Biochemist: What surface does this minibinder cover on its target, a bacterial polymerase nucleotidyl transferase domain-containing protein?

The target is: MTPDADRRRMVTMSELRRRRADVYAIARRYGVSNIRVFGSVARAEADNASDVDLLVDLAPGRGLFDLGGFISDTEATLNVHVDVTTVAGLRPRLRPRVLAEAVAL

The starting binder is: SFLEQLIELRDFLEEFHNEDDPKERLKLKRRLRFVVKQMMMFNGLNQKELAAEVKKKAGGKLSEKQILELIKEIMQPD

This is the structural model for those sequences.
């Protein structure tokens, strides 16, 4: 197994928080704020195949292309697969669960 | 609005079509994959229908067939 593959072994809240400044620098470029983690990383159940699931706010006037840019740049910086959504973008059935488990980055 | 999104998608698809740097093209691909997935889901469109909407409503330099082929490429895994 190569060093690059080892970087994908496990993503934890602690590892994400070490990169918080990098992620928020990207977020500022795209009008993204209030970054919260949910899903397997937030539940401490992530493995090296797990995505990083982020719940964010998007500034007025920003849209899908800004969220897309945030995803692309964050994936490149963290070298992990990242999914991003907003509260409005969550399926209504999933919203209470995601909001309950979400942890601030 | 959906029309504003189609116009912006048209412009990014033209940029993607013309991007020769593999690293920049991959970044564009990933950005556009998110956008295309969201537009299809919110509007109940498949790839062919989205390509048709882009050409019909936003126009641009690319043919509908070219738009569809770019959308197919964007949706393929890396």
């Amino acid at each position: 197994m190569t060093p690059d593959a080892d970087r994908r072994r496990m993503v934890t809240m602690s590892e994400l928080r070490r990169r918080r400044a990098d992620v928020y620098a990207i977020a500022r470029r795209y009008g993204v704020s209030n970054i919260r983690v949910f899903g397997s990383v937030a539940r401490a159940e992530a493995d090296n195949a797990s995505d990083v699931d982020l719940l964010v706010d998007l500034a007025p006037g920003r849209g899908l292309f800004d969220l897309g840019g945030f995803i692309s740049d964050t994936e490149a910086t963290l070298n992990v697969h990242v999914d991003v959504t907003t509260v409005a973008g969550l399926r209504p059935r999933l919203r209470p669960r995601v909001l309950a488990e979400a942890v601030a980055l | 609005s959906f029309l504003e999104q189609l116009i912006e998608l048209r412009d990014f698809l033209e940029e993607f079509h013309n991007e020769d740097d593999p690293k920049e093209r991959l970044k564009l691909k990933r950005r556009l994959r998110f956008v295309v997935k969201q537009m299809m889901m919110f509007n109940g469109l498949n790839q062919k229908e989205l390509a048709a909407e882009v050409k019909k409503k936003a126009g641009g330099k690319l043919s509908e067939k070219q738009i569809l082929e770019l959308i197919k490429e964007i949706m393929q895994p890396d």

Structural biologist: Mainly one helical face, where the hydrophobic L64, F65, L67 and I71 lie around two glycines, G68 and G69, followed by the polar S72, D73 and E75. The binder's first helix sets E8 and F12 against target F65, and its second contributes R31, F34, V35 and Q38. Every structure and effect on binding here is a computational judgment of a predicted interface, not a measurement.

Biochemist: What is the verdict on R31K, in the binder's second helix?

Structural biologist: Beneficial, by prediction. Arginine hydrogen-bonds to the backbone of target F65 and lies over G68 and G69. Lysine gives up that bond, but still covers the glycines and now rests against F65. Glycines leave the helix backbone exposed, and a slimmer chain may fit more snugly there. This becomes the working design.

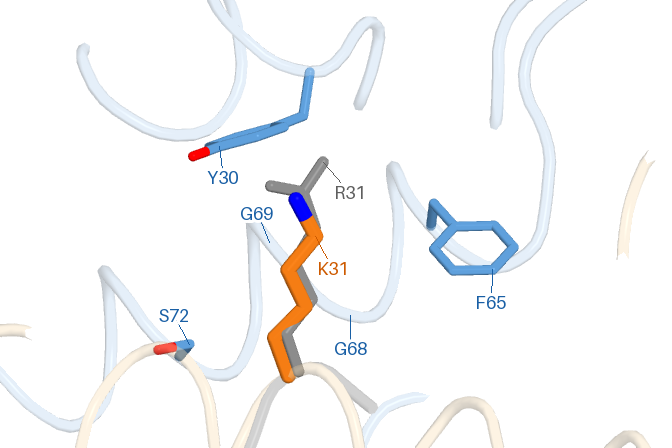
R31K, with the old side chain gray, the new one orange, and target Y30, F65, G68, G69 and S72 blue. These views use one predicted model apiece and draw its polar contacts as dashes; the text follows the consensus of the predictions, so the two can differ.

Biochemist: Does Q38W, further along that helix, improve affinity?

Structural biologist: No, predicted affinity drops. Both side chains lean on target L64, so the large ring finds no new partner, and binder K27 loses touch with target A76. The extra bulk may shift the helix, though the contacts leave the cause uncertain.

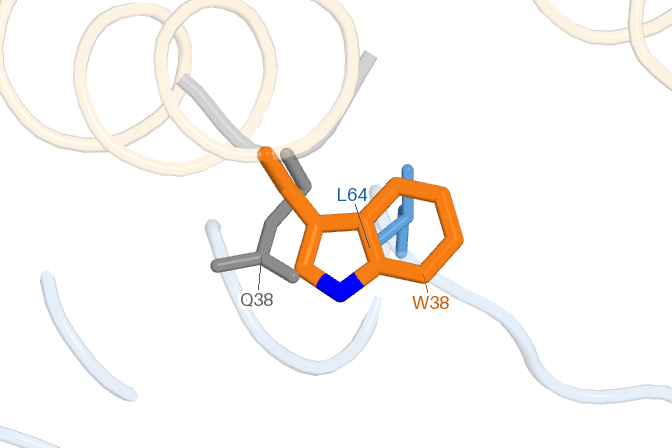
Q38W beside target L64.

Biochemist: Which way does K27I, earlier in the second helix, shift affinity?

Structural biologist: Sharply downward, in the prediction. Lysine makes a backbone hydrogen bond with target S72, forms a salt bridge with D73 and touches A76. Isoleucine keeps only the backbone bond. Losing the positive charge beside an acidic residue is the likely cost.

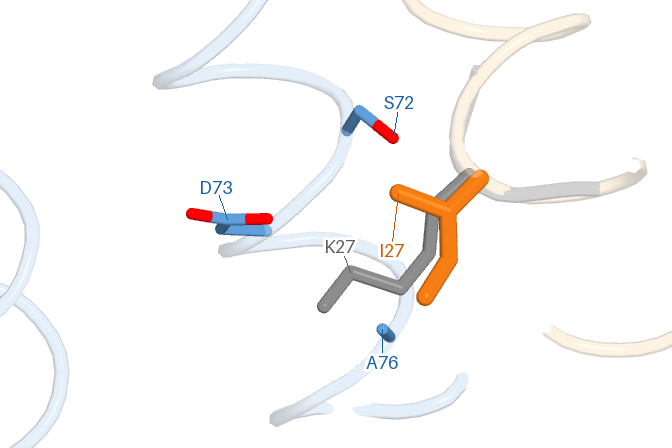
K27I with target S72, D73 and A76.

Biochemist: Imagine the working design with only Q5W added, in the first helix. How does it compare?

Structural biologist: Its expected affinity is much lower. Glutamine just grazes target L64 and F65, whereas tryptophan settles against both. That looks like a good hydrophobic match, so the contacts don't explain the loss.

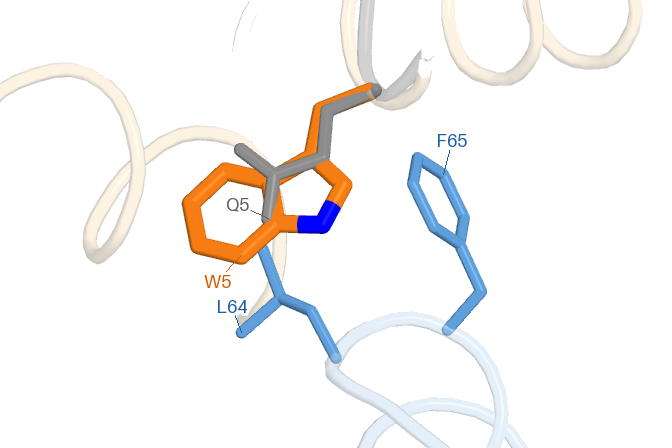
Q5W next to target L64 and F65.

Biochemist: Is M39Y, in the second helix, an upgrade or a downgrade?

Structural biologist: A large predicted downgrade. Methionine only brushes target L64, and the tyrosine design has no reliable bound arrangement. A rigid ring might not fit where a flexible chain does, but there are no trustworthy new contacts to check that against.

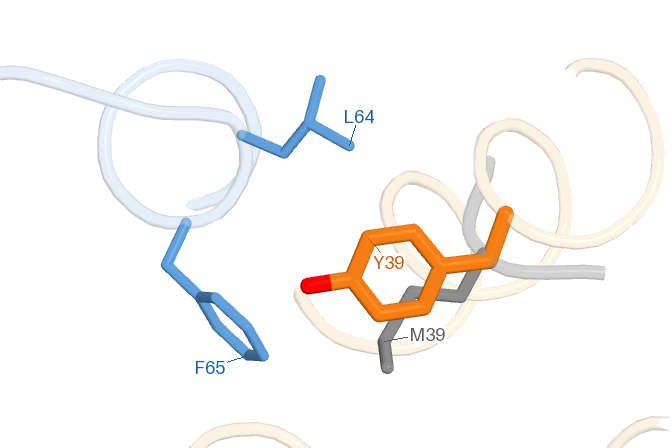
M39Y near target L64 and F65.

Biochemist: Would K27H bind better or worse than the working design?

Structural biologist: Worse, as modelled. Histidine keeps the backbone bond with target S72, rests against that serine, and hydrogen-bonds to both S72 and D73. The salt bridge and the A76 contact are gone, however. Histidine is shorter and mostly uncharged, and its hydrogen bonds seem to replace only part of what lysine supplies.

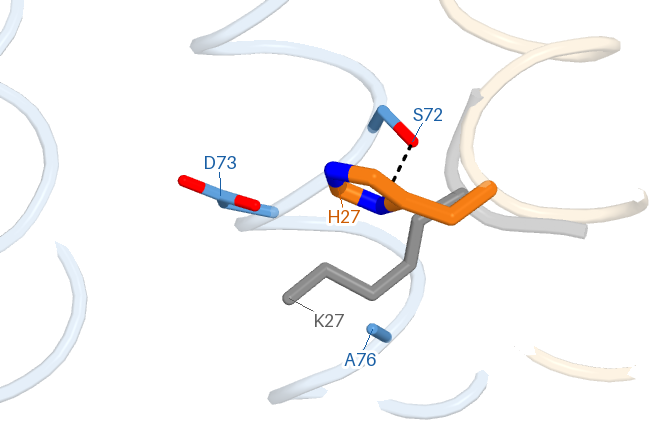
K27H with target S72, D73 and A76.

Biochemist: What is the verdict on K31Y?

Structural biologist: Strongly detrimental, by prediction. Lysine lies across target F65, G68 and G69, while with tyrosine the binder cannot be placed with confidence. The helices may approach too closely at the glycines to admit a ring.

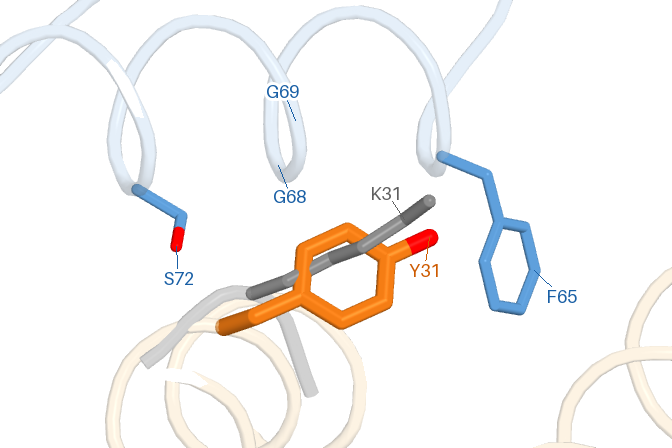
K31Y with target F65, G68, G69 and S72.

Biochemist: Does Q38L improve affinity?

Structural biologist: No, computed affinity falls steeply. Glutamine sits against target L64, and leucine might seem a natural partner for it, yet this design's placement is uncertain. With tryptophan also losing here, glutamine's polar tip may matter in a way the contacts don't reveal.

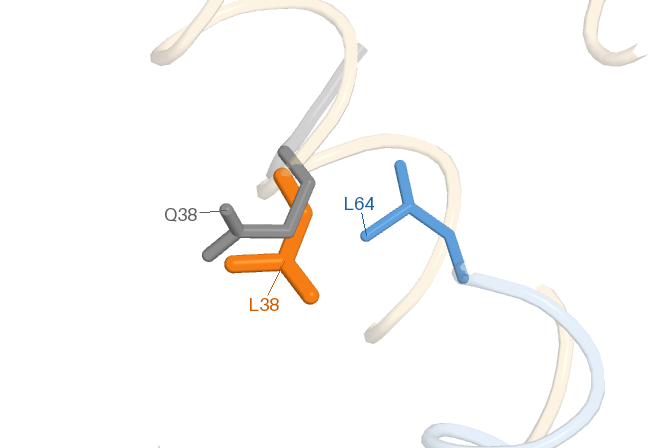
Q38L beside target L64.

Biochemist: In which direction does F34W, in the second helix, move affinity?

Structural biologist: Downward, according to the prediction. Phenylalanine nestles among target L64, L67, G68 and I71. Tryptophan keeps those partners and adds a hydrogen bond to target D83. But binder K27 loses its salt bridge to target D73 and its contact with A76, and binder R30 loses its salt bridge to target E75. The larger ring may displace the helix enough to part those charges.

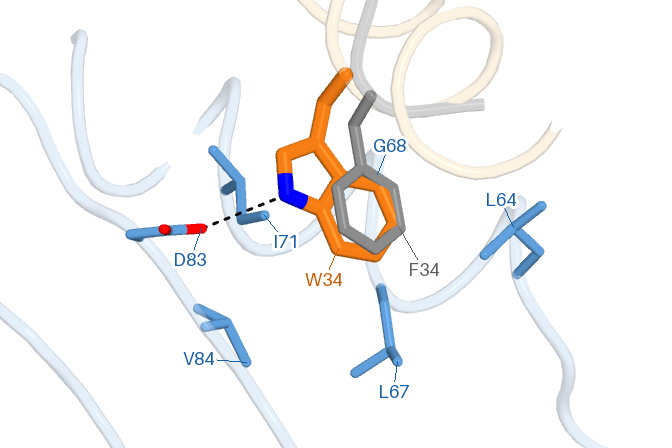
F34W among target L64, L67, G68, I71, D83 and V84.

Biochemist: Suppose the only mutation is F34V instead. How does affinity compare?

Structural biologist: It is predicted to be far lower. No dependable binding arrangement emerges. Valine is hydrophobic too, but probably too short to span the target patch from L64 to I71 as phenylalanine does.

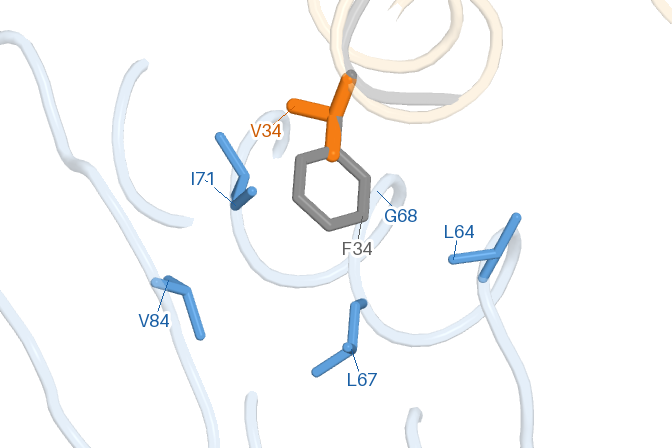
F34V laid onto the earlier design's pose, with target L64, L67, G68, I71 and V84.

Biochemist: Is L9V, in the first helix, an upgrade or a downgrade?

Structural biologist: A big downgrade, as computed. Either residue only skims target F65. Elsewhere, binder R30 gains a close contact with target E75, while binder K31 slips off F65. Leucine may help hold the binder's helices in position, though these small changes hardly account for so large a loss.

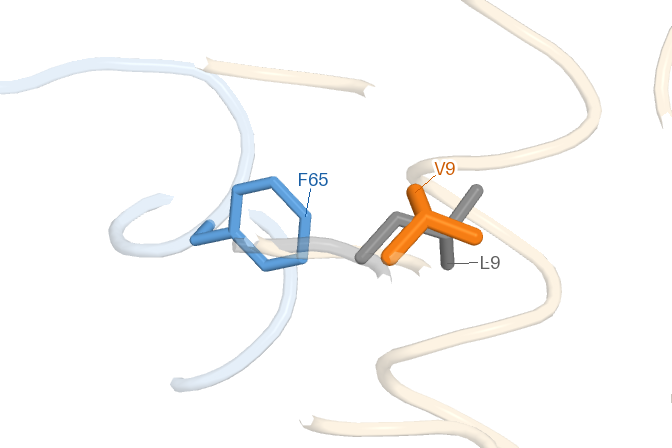
L9V near target F65.

Biochemist: Would K31N bind better or worse than the working design?

Structural biologist: Worse, in the prediction. Where lysine covers target F65, G68 and G69, asparagine reaches only G68. Binder L9 now meets F65, but binder K27 loses its backbone bond with target S72. The position seems to need length as well as slimness, so lysine stays.

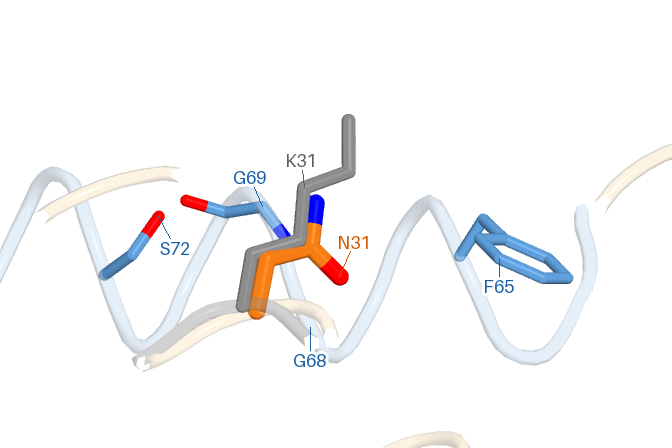
K31N with target F65, G68, G69 and S72.

Biochemist: What is the verdict on F42Q, late in the second helix?

Structural biologist: Beneficial, as modelled. Phenylalanine has no consistent contact with the target, and glutamine only grazes target L64. Binder K27 loses target A76, so that contact appears dispensable. A polar residue may suit the rim better than an unused aromatic ring, but the contacts don't explain the gain. The working design now carries R31K and F42Q.

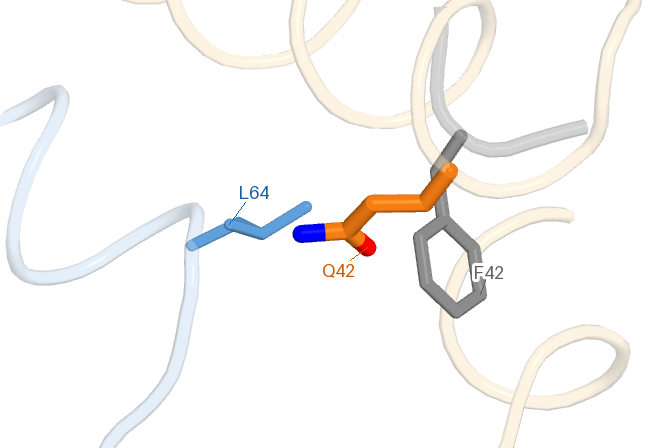
F42Q near target L64.

Biochemist: Does adding L32F, also in the second helix, improve affinity?

Structural biologist: No, predicted affinity drops a long way. Leucine scarcely reaches target F65, and phenylalanine presses against it. However, binder F12 loses its own hold on F65, and the salt bridges from binder K27 and R30 to target D73 and E75 disappear. The new ring may crowd out F12 and tilt the binder.

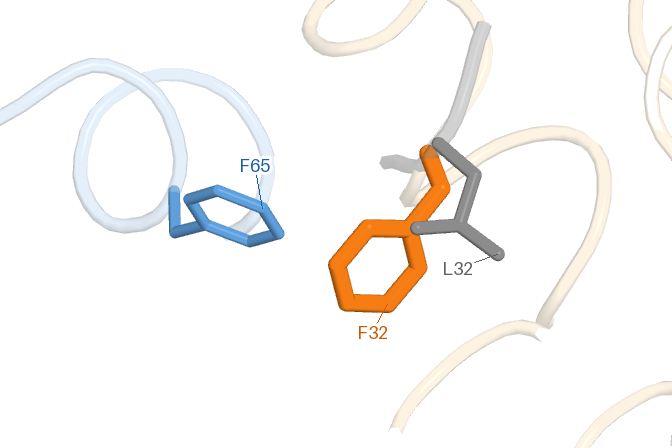
L32F beside target F65.

Biochemist: Which way does K57R, in the third helix, shift affinity?

Structural biologist: Neither way; expected affinity is about unchanged. Both residues are positive, and neither has a lasting contact with the target. Binder K27 regains target A76 without evident benefit, and the mutation is not kept.

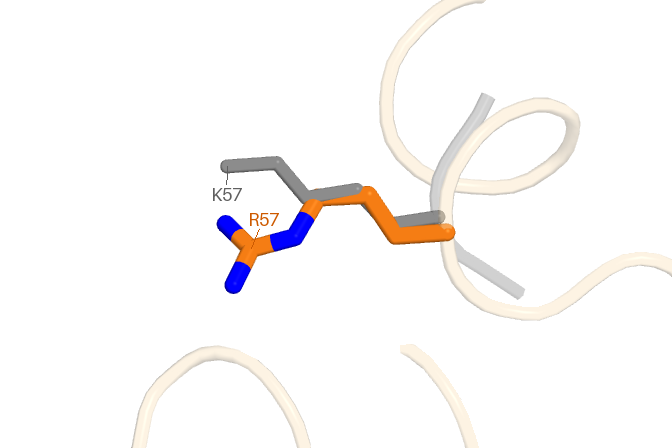
K57R, with no target residue close enough to draw.

Biochemist: Picture the working design with just K61P, in a binder loop. How does it compare?

Structural biologist: Its modelled affinity is comparable. Neither lysine nor proline engages the target. Proline restricts the backbone, which this loop apparently tolerates, but the working design stays as it is.

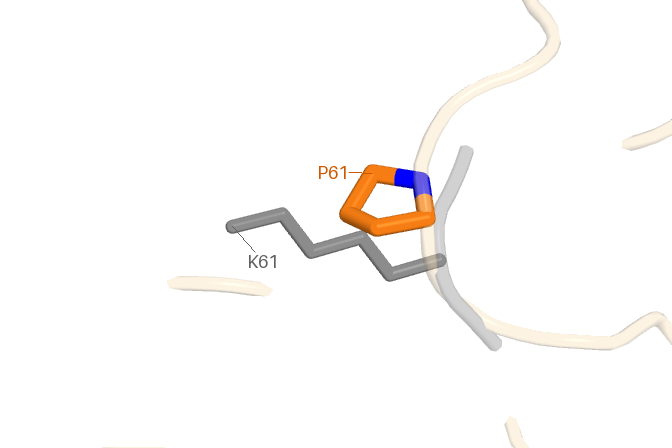
K61P, with no target residue near enough to show.

Biochemist: Is K65Q, in the binder's fourth helix, an upgrade or a downgrade?

Structural biologist: A sideways move, by prediction. This position has no stable target contact before or after, which is probably why removing its charge matters so little. It is not carried forward.

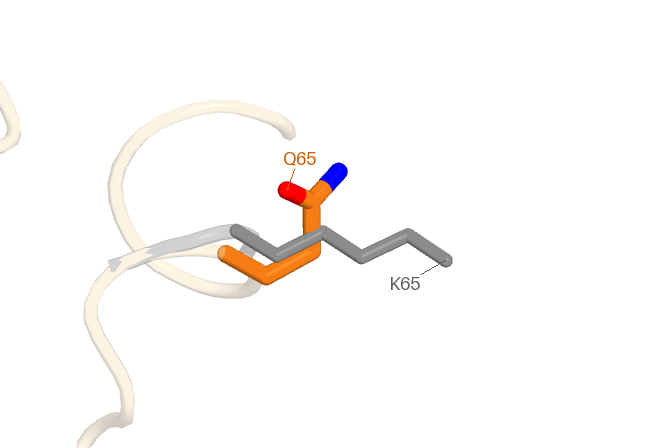
Binder K65Q, with no target residue within drawing range.

Biochemist: Would F34D bind better or worse than the working design?

Structural biologist: Much worse, as predicted. Phenylalanine's seat among target L64, L67, G68 and I71 gives way to an uncertain placement. Aspartate removes the ring and would put a negative charge against a hydrophobic patch, where shedding its water is likely to be costly.

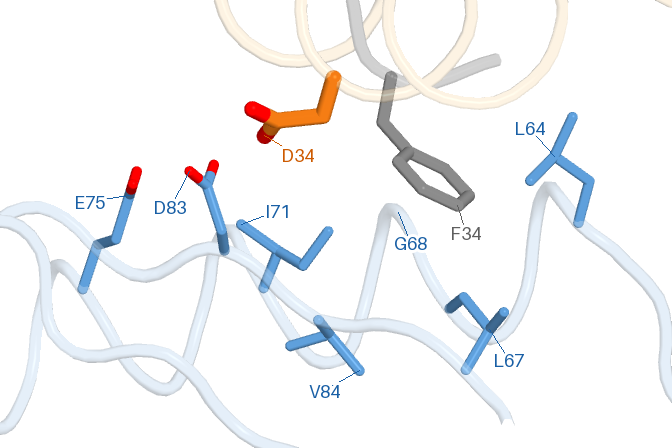
F34D with target L64, L67, G68, I71, E75, D83 and V84.

Biochemist: Which design is best overall?

Structural biologist: The one with R31K and F42Q. It is predicted to bind far better than the starting binder, and its interface is modelled with confidence.

Its sequence is: SFLEQLIELRDFLEEFHNEDDPKERLKLKRKLRFVVKQMMMQNGLNQKELAAEVKKKAGGKLSEKQILELIKEIMQPD

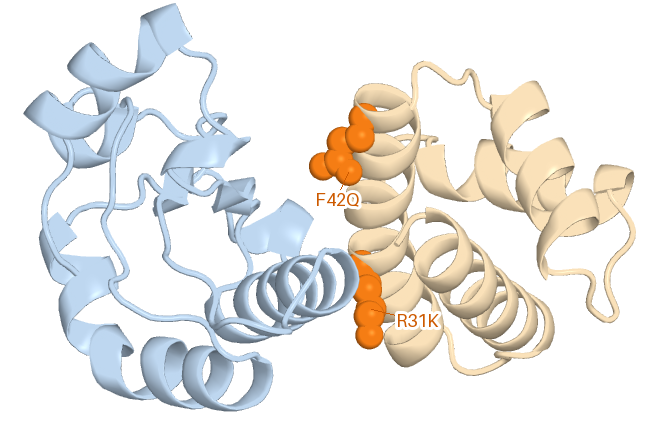
The final complex, with the target pale blue, the binder pale orange, and the side chains changed by R31K and F42Q as orange spheres.

Biochemist: So what does this target want from a binder?

Structural biologist: The predictions favor a close fit over its hydrophobic helical face, with positive charges at the acidic end. The binder's second helix supplies most of that. F34 covers target L64, L67, G68 and I71, and phenylalanine does better there than a larger ring, a small branched chain or an acid. Binder V35 adds a compact hydrophobic contact with target L64 and F65, while E8 and F12 meet F65 from the first helix, though none of these three is tested by mutation.

Over the target's glycines, the predictions favor a long, slender lysine at binder position 31. Binder K27 and R30 pair with target D73 and E75, and lysine at 27 beats both isoleucine and histidine. Near target L64, polar glutamine is preferred at binder positions 38 and 42 over the hydrophobic alternatives compared.

They disfavor new aromatic bulk at binder positions 5, 31, 32, 38 and 39, and shortening L9. An added contact is no guarantee of a gain, especially when existing salt bridges are lost along with it. Away from the interface, the mutations at binder positions 57, 61 and 65 leave predicted binding about the same.